# Mutations in a minibinder against an Actinomycetes cupin

The binder covers a surface of strands and loops on a cupin from Actinomycetes. One stretch offers exposed backbone, a phenylalanine and several charged side chains, while another, near the C-terminus, is largely nonpolar.

Target sequence: MSTVTRADAPVFERDGTTIHSLAVPSRGSKELAVWSLEFAPGARSPEHSVDREEVFVVQAGRLLVTIDGVEHAAGPGDALIVPVDTMFWLANGSDTAAAQATVCTSAGIQGTLGGTVISPPWAQ

The starting design is a helical minibinder of 82 residues: MSEELEKLHEKLGKEVYDEMLKEYEKKKGKLSPKSRKMAVLAHGWYAAELMEKARNVTDPKLIRKLHREVMKEVLKQVERNQ

The predicted pose of the binder on its target:
């Protein structure tokens, strides 16, 4: 059993998106990968798919997931489930407030972006 | 994106990565194995993202410039997490 702190977490920040690696294999997890995700107003992810189920538990603000042009929204306390091999993108649903979520998935998850299979650096 | 354009991105992306990493390490010292792994993975993700965003860009000079911008971000991530 171990504690990982946010203060010592690896941080990945780009284009209004901030990710803290929380419980990931490099920090001692075996089966799961967990990170925090923050979107500034106006921020969005690229469209991609993943080879493991991802769950987004919203902590603050409003998070949008778009699949096949259909938008799904979640607020604090809600969860969004993205199945394997499903193309999606995330966005902040607010023009004025940050959106924050905890992301839970399997260790070893890979993404596909523009046909290229890649390992997210924050999930290591 | 055409197969030819994909190959050009991959070639220029690798050239920029190698060049800028060498320059960085000459100035700042060699990356640890952990930091090098982070650089490889961050570069993979951000370069793939660039290829999608720039699928209509065919000018090799502009493509190379865009890959230099990606590599600047990769090195920022490495420095932040050292």
């Amino acid at each position: 059993m171990s504690t990982v702190t946010r203060a010592d977490a690896p941080v990945f920040e780009r284009d209004g998106t901030t990710i803290h690696s929380l419980a990931v294999p490099s920090r001692g997890s075996k089966e799961l990968a967990v990170w925090s995700l923050e979107f500034a107003p106006g921020a969005r992810s690229p469209e991609h798919s993943v080879d493991r189920e991802e769950v987004f538990v919203v902590q603050a603000g409003r998070l949008l997931v778009t699949i096949d042009g259909v938008e799904h929204a979640a607020g604090p306390g809600d969860a969004l489930i993205v199945p394997v091999d499903t193309m999606f993108w995330l966005a902040n649903g607010s023009d004025t407030a940050a959106a924050q979520a905890t992301v839970c998935t399997s260790a070893g998850i890979q993404g596909t972006l523009g046909g290229t299979v890649i390992s997210p650096p924050w999930a290591q | 994106m055409s197969e030819e354009l994909e190959k050009l991105h991959e070639k220029l992306g690798k050239e920029v990565y190698d060049e800028m990493l060498k320059e960085y390490e000459k100035k700042k010292g060699k990356l640890s194995p952990k930091s090098r792994k982070m650089a490889v993975l961050a570069h993979g993700w951000y370069a793939a993202e660039l290829m999608e965003k720039a699928r209509n860009v065919t000018d090799p000079k502009l493509i190379r410039k865009l890959h230099r911008e990606v590599m600047k971000e990769v090195l920022k991530q490495v420095e932040r997490n050292q």

Its second helix lies against target Phe12, Arg14 and the region from Leu113 to Gln124, and its third follows target Pro10 to Glu13. All structures and outcomes here are computed, and none has been confirmed by experiment. Each trial is made on, and compared with, the best design so far, called the template.

## 1. Methionine 38 and leucine 41 to arginine

Changing both methionine 38 and leucine 41 to arginine in the binder's second helix is predicted to be deleterious. Met38 rests on target Phe12, whereas Arg38 finds no stable partner. Arg41 keeps the leucine's contacts with target Pro121 and Gln124. Lost nonpolar packing is a plausible cause, though either mutation could be responsible.

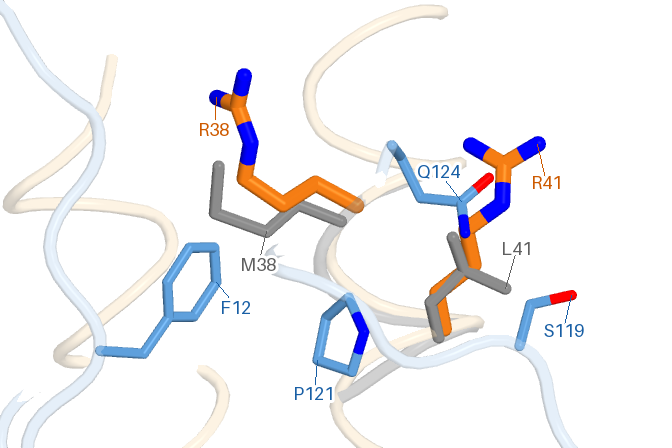
Leucine 41 and methionine 38 to arginine near target Phe12, Pro121 and Gln124, with old side chains gray, new ones orange and target residues blue. Only one of the repeated predictions is pictured each time, with dashes for its possible hydrogen bonds; the text goes by what most predictions agree on, which may be fewer bonds.

## 2. Glutamate 6 to arginine

With glutamate 6 mutated to arginine, the modelled interface improves, and this variant becomes the template. Glu6, in the first helix, makes no lasting contact, but Arg6 donates a hydrogen bond to the backbone of target Gly114. Binder Ala48 and Glu52 also gain packing against target Ile118 and Leu113, respectively. The long arginine probably helps by giving the first helix its own attachment to the target.

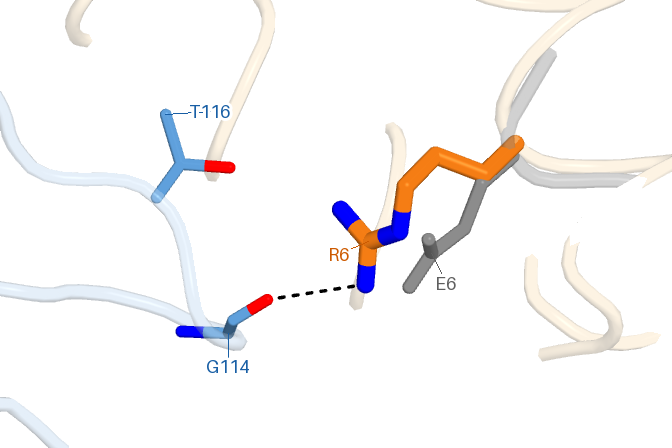
Glutamate 6 to arginine, with target Gly114 and Thr116.

## 3. Glutamine 77 to lysine

Predicted affinity is lower when glutamine 77, in the third helix, becomes lysine. The lysine retains the contact with target Phe12 and the hydrogen bond to the Glu13 backbone, and adds packing against Glu13. Binder Asn81, however, loses its packing against target Val11. A disturbed fit along this strand may outweigh any benefit of placing a positive charge near a glutamate.

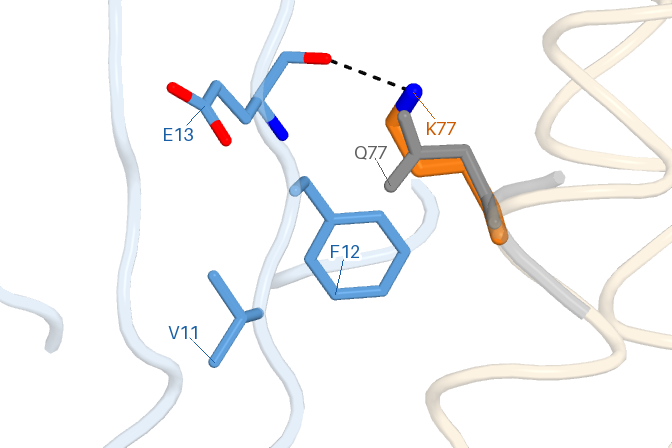
Glutamine 77 to lysine beside target Val11, Phe12 and Glu13.

## 4. Methionine 38 to isoleucine

Mutating methionine 38 to isoleucine is predicted to be neutral, so the template keeps methionine. The shorter, branched side chain only grazes target Phe12, while binder Lys37 gains a contact with target Gln124. These changes may offset each other, or close packing at position 38 may be dispensable.

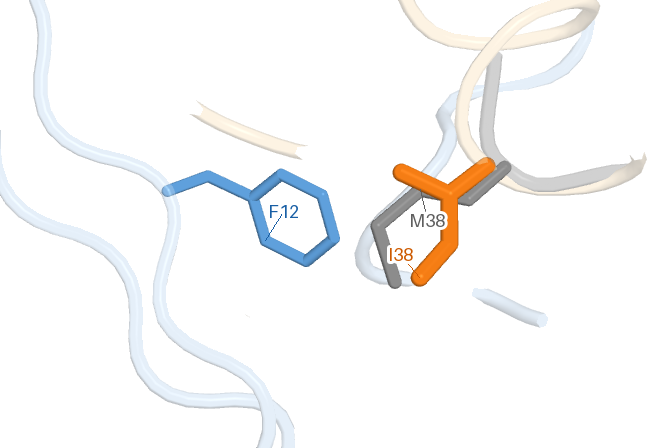
Methionine 38 to isoleucine next to target Phe12.

## 5. Lysine 37 to alanine, glutamate 73 to phenylalanine

Lysine 37 to alanine together with glutamate 73 to phenylalanine makes the modelled interface deteriorate. Ala37 gives up a marginal contact with target Gln124. In the third helix, Phe73 lies against target Glu13 and Arg14, which the glutamate scarcely reaches.

Meanwhile, binder Glu49 loses its salt bridge to Arg14, and binder Ala48 and Glu52 lose their packing with target Ile118 and Leu113. The new ring may interfere with the charge pair, but neither mutation is tested alone.

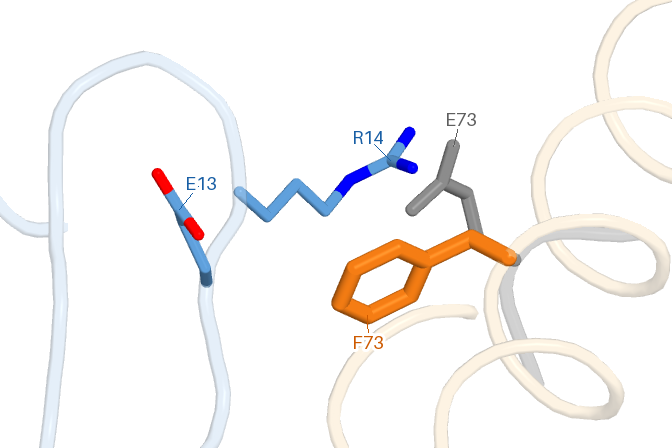
Glutamate 73 to phenylalanine, with target Glu13 and Arg14.

## 6. Alanine 48 to valine

Alanine 48 to valine, in the second helix, lowers predicted affinity. Alanine touches target Ile118, and valine reaches Leu113 and Thr116 as well, so the contacts alone do not explain the result. Valine's branched side chain may crowd the site, and it is generally less suited to a helix than alanine.

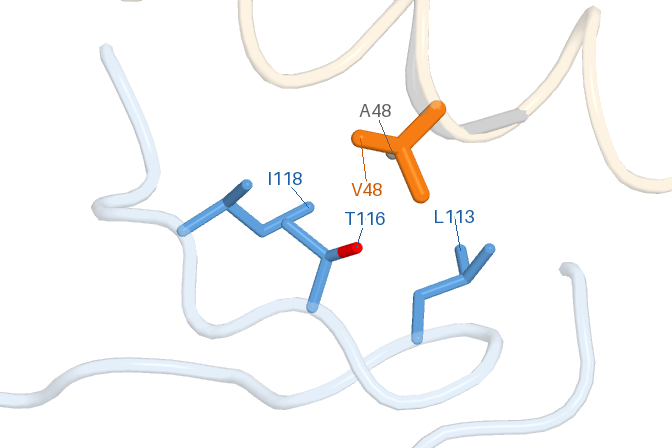
Alanine 48 to valine among target Leu113, Thr116 and Ile118.

## 7. Alanine 42 to tyrosine

The mutation of alanine 42 to tyrosine is predicted to be deleterious. From the second helix, alanine just brushes target Pro121, whereas tyrosine meets both Phe12 and Pro121. Binder Met38 and Trp45 also gain contact with Pro121, but Glu49 loses its packing with target Pro46, and Asn81 with target Val11. The large ring may fill the local space at the expense of the fit farther away.

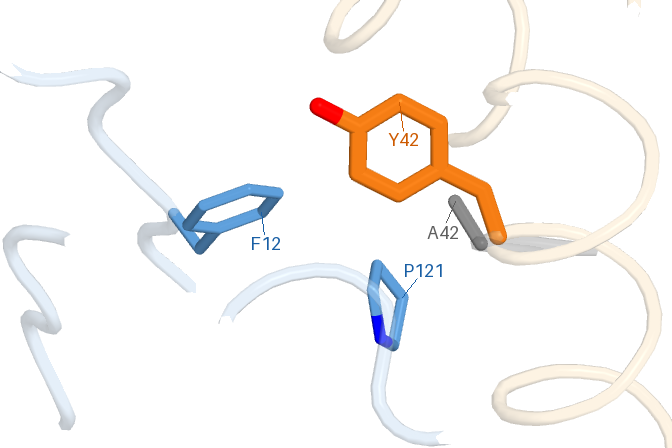
Alanine 42 to tyrosine, with target Phe12 and Pro121.

## 8. Alanine 42 to valine, lysine 53 to aspartate

Combining alanine 42 to valine with lysine 53 to aspartate gives higher predicted affinity, and both enter the template. Val42 reaches target Phe12 and Pro121, and binder Trp45 gains Pro121, without the packing losses seen with tyrosine.

Farther along the second helix, Lys53 forms a salt bridge with target Asp15 but also sits near the positive Arg14. Asp53 has no persistent contact, and binder Glu49 is no longer close to the like charge of Asp15. Better packing and reduced repulsion could both contribute.

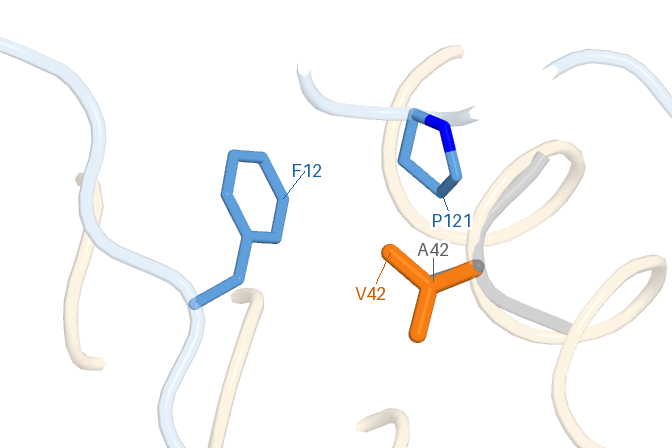
Alanine 42 to valine, with target Phe12 and Pro121.

## 9. Glutamate 49 to glutamine, asparagine 81 to tryptophan

When glutamate 49 becomes glutamine and asparagine 81 becomes tryptophan, the modelled interface deteriorates. Gln49 keeps target Pro46 and adds Leu113, but holds Arg14 through a hydrogen bond in place of the salt bridge. Trp81, at the end of the third helix, leans on target Phe12 and gives up the asparagine's contact with Pro10 and hydrogen bond to the Val11 backbone. Either polar loss could account for the outcome.

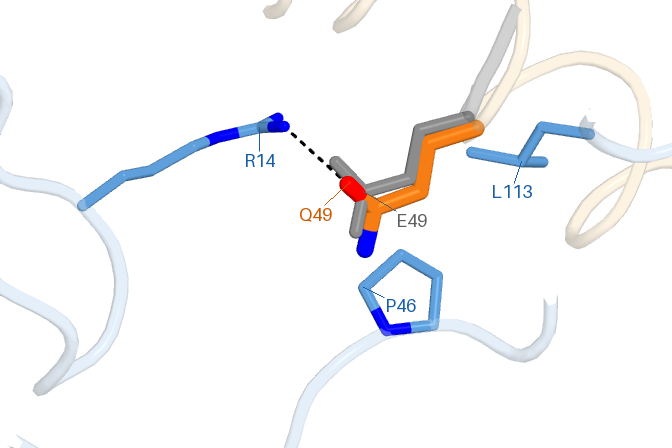
Glutamate 49 to glutamine near target Arg14, Pro46 and Leu113.

## 10. Valine 42 to alanine, glycine 44 to lysine

Valine 42 to alanine, paired with glycine 44 to lysine, leaves predicted affinity about the same, and neither is kept. Ala42 retains target Pro121 but loses Phe12, while Lys44 lies against target Ile118, which glycine hardly touches. Neighbouring contacts shift too, with binder Ala48 losing Ile118 and Lys37 gaining target Gln124. The lysine may compensate for the smaller residue at 42, or valine may contribute little.

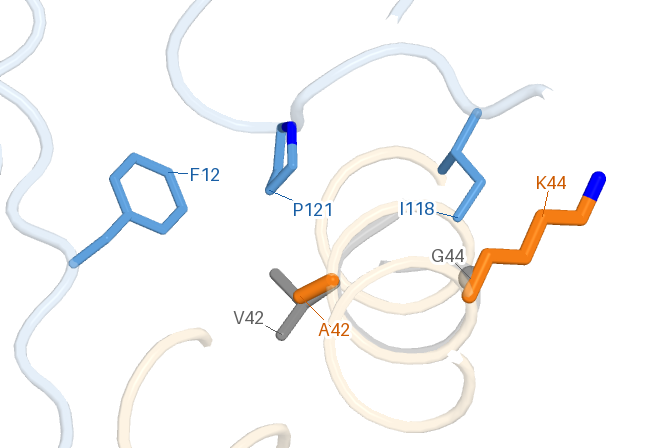
Valine 42 to alanine and glycine 44 to lysine, with target Phe12, Ile118 and Pro121.

## 11. Arginine 80 to valine

Changing arginine 80 to valine in the third helix is predicted to be neutral, and arginine stays. Arg80 touches target Val11 and forms a salt bridge with Glu13, whereas valine only skims Val11. Binder Gln77 gains a hydrogen bond to the Val11 backbone, which may make up the difference. This salt bridge therefore appears replaceable.

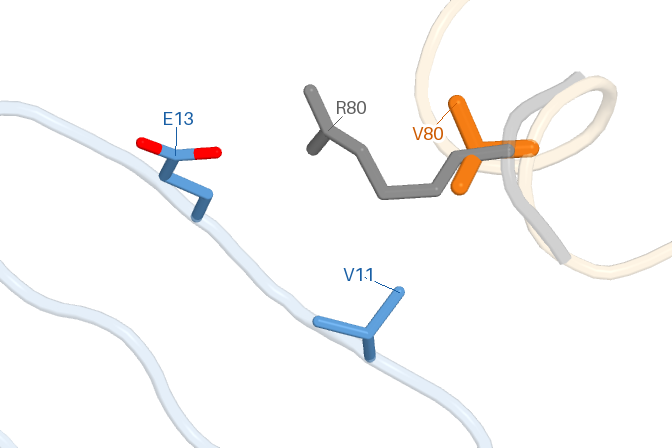
Arginine 80 to valine beside target Val11 and Glu13.

## 12. Tyrosine 46 to leucine

Tyrosine 46 to leucine is predicted to be beneficial and joins the template. Both side chains pack against target Arg14 from the second helix, and the main change is next door. Binder Trp45 exchanges target Ile118, Ser119 and Pro120 for Phe12 and Arg14. The smaller leucine may let the indole settle against an aromatic ring and an arginine, both good partners for it. The gain comes even though binder Glu49 is again near target Asp15.

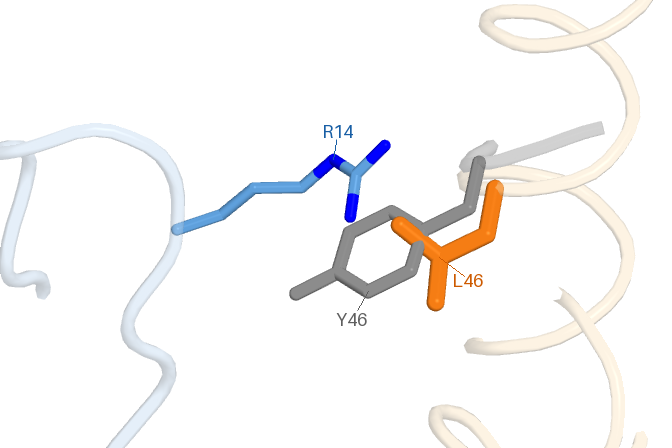
Tyrosine 46 to leucine, with target Arg14.

## 13. Leucine 41 and arginine 80 to lysine

With both leucine 41 and arginine 80 mutated to lysine, predicted affinity is far lower. In the template, Leu41 covers target Pro121 and Gln124, and Arg80 pairs with target Glu13. The variant cannot be placed reliably, so its contacts are unknown. Since position 80 tolerates valine in an earlier template, suspicion falls on the charge at 41, although the pair does not isolate it.

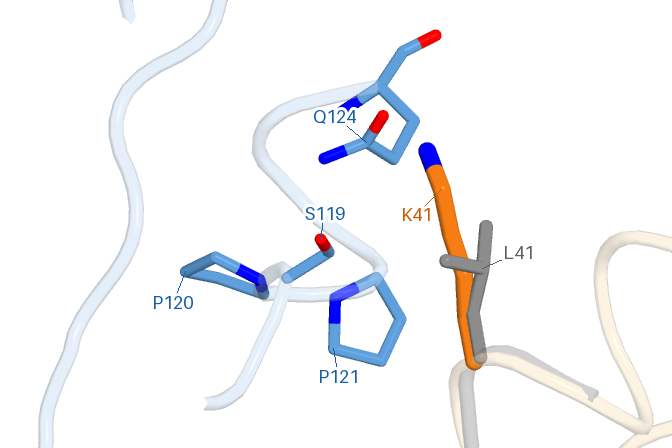
Leucine 41 to lysine, laid onto the template's pose near target Ser119, Pro120, Pro121 and Gln124.

## 14. Glutamate 49 to threonine

Glutamate 49 to threonine is predicted to be strongly deleterious. The glutamate forms a salt bridge with target Arg14 and rests on Pro46, while the variant yields no dependable binding arrangement. Threonine is short, branched and uncharged, so it probably cannot sustain the interaction with Arg14. This single mutation marks position 49 as especially sensitive.

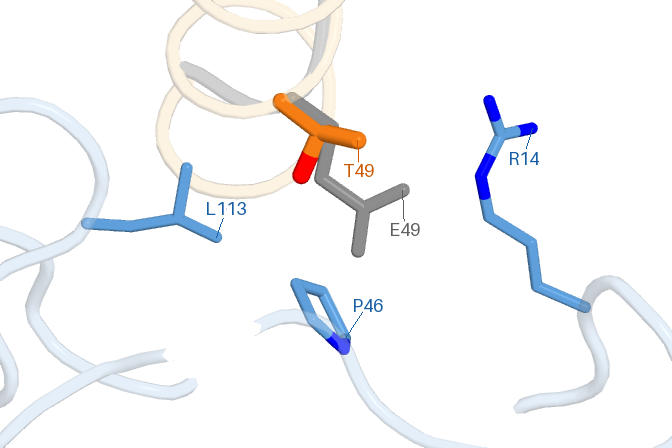
Glutamate 49 to threonine, overlaid on the template's pose with target Arg14, Pro46 and Leu113.

## 15. Glutamine 77 to valine, asparagine 81 to serine

On mutation of glutamine 77 to valine and asparagine 81 to serine, the modelled interface deteriorates sharply. The original amides hydrogen-bond to the backbone of target Glu13 and Val11, respectively. Val77 makes only glancing contact with target Phe12, and Ser81 has no steady partner. Binder Trp45 also leaves Phe12 and Arg14 for target Ile118 and Pro120. Valine's side chain cannot hydrogen-bond and serine is probably too short, which would loosen the third helix from the strand.

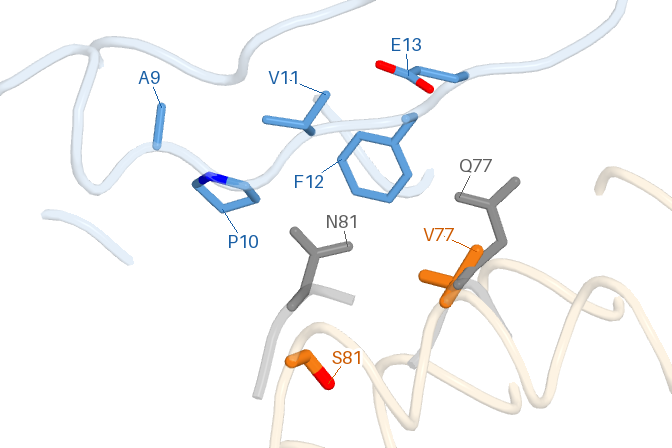
Asparagine 81 to serine and glutamine 77 to valine along target Ala9 to Glu13.

## 16. Glutamate 49 to tryptophan, asparagine 81 to phenylalanine

Glutamate 49 to tryptophan with asparagine 81 to phenylalanine gives much lower predicted affinity. The modelled placement is too uncertain to assign contacts. The mutations remove the acid that pairs with target Arg14 and the amide that bonds to the Val11 backbone. Those losses, the added bulk, or both may be responsible.

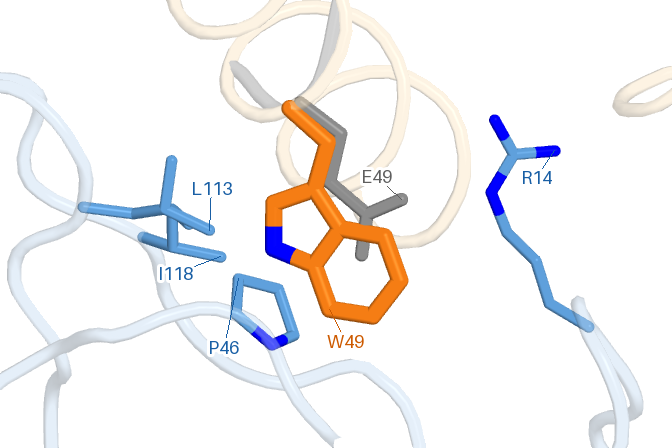
Glutamate 49 to tryptophan, superimposed on the template's pose with target Arg14, Pro46, Leu113 and Ile118.

## 17. Glutamate 49 to aspartate

Shortening glutamate 49 to aspartate is predicted to be neutral, and the template is unchanged. Aspartate preserves the salt bridge to target Arg14 and remains near Asp15, but no longer packs against Pro46. Contact with target Ile118 passes from binder Ala48 to Trp45. Alongside the other variants at 49, this suggests that negative charge matters more than exact length.

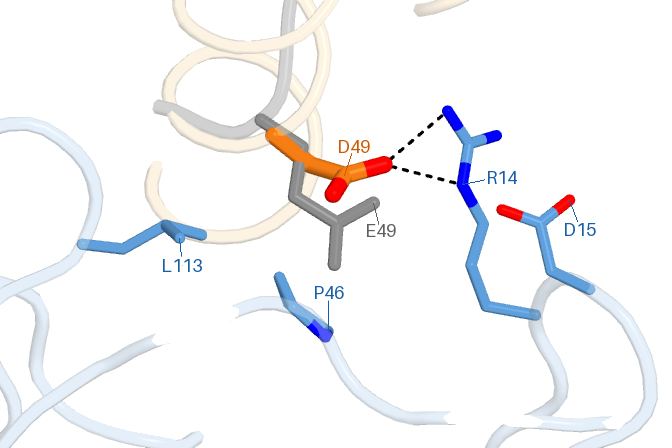
Glutamate 49 to aspartate near target Arg14, Asp15, Pro46 and Leu113.

## The final design and what the target favors

The best design is the variant from trial 12, whose modelled interface is confident and far better than that of the start. It carries glutamate 6 to arginine, alanine 42 to valine, tyrosine 46 to leucine and lysine 53 to aspartate.

Final sequence: MSEELRKLHEKLGKEVYDEMLKEYEKKKGKLSPKSRKMAVLVHGWLAAELMEDARNVTDPKLIRKLHREVMKEVLKQVERNQ

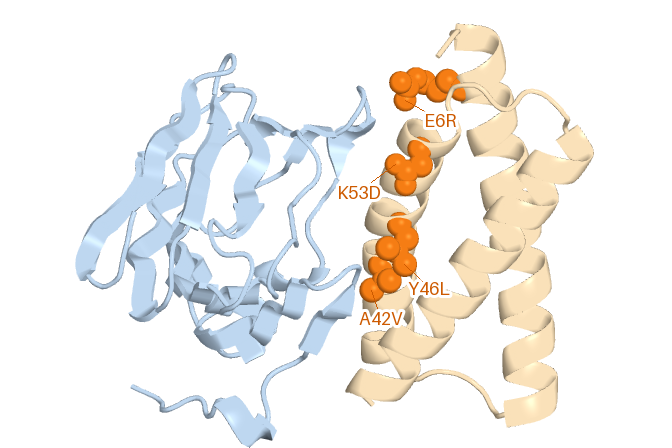
The final complex, with the target pale blue, the binder pale orange and side chains that differ from the start as orange spheres.

The predictions favor a nonpolar face on the second helix, with binder Met38, Leu41, Val42 and Trp45 covering target Phe12 and Pro121, although Trp45 itself is never varied. They prefer leucine to tyrosine at 46, against target Arg14, and alanine to valine at 48, beside target Ile118.

Around this face, they favor an acid at binder position 49 for target Arg14, amides at 77 and 81 for the backbone of target Glu13 and Val11, and arginine at 6, which in the final model hydrogen-bonds to target Gly114 and Thr116. Isoleucine at 38 and valine at 80 are tolerated in the templates tested.

The predictions disfavor uncharged replacements at 49, tyrosine at 42 and lysine at 77. On the evidence of paired mutations only, they also argue against positive charges at 38 and 41, phenylalanine at 73 and replacing Asn81. Extra packing tends not to help in these models when it costs the salt bridge to Arg14 or a hydrogen bond to the target's backbone.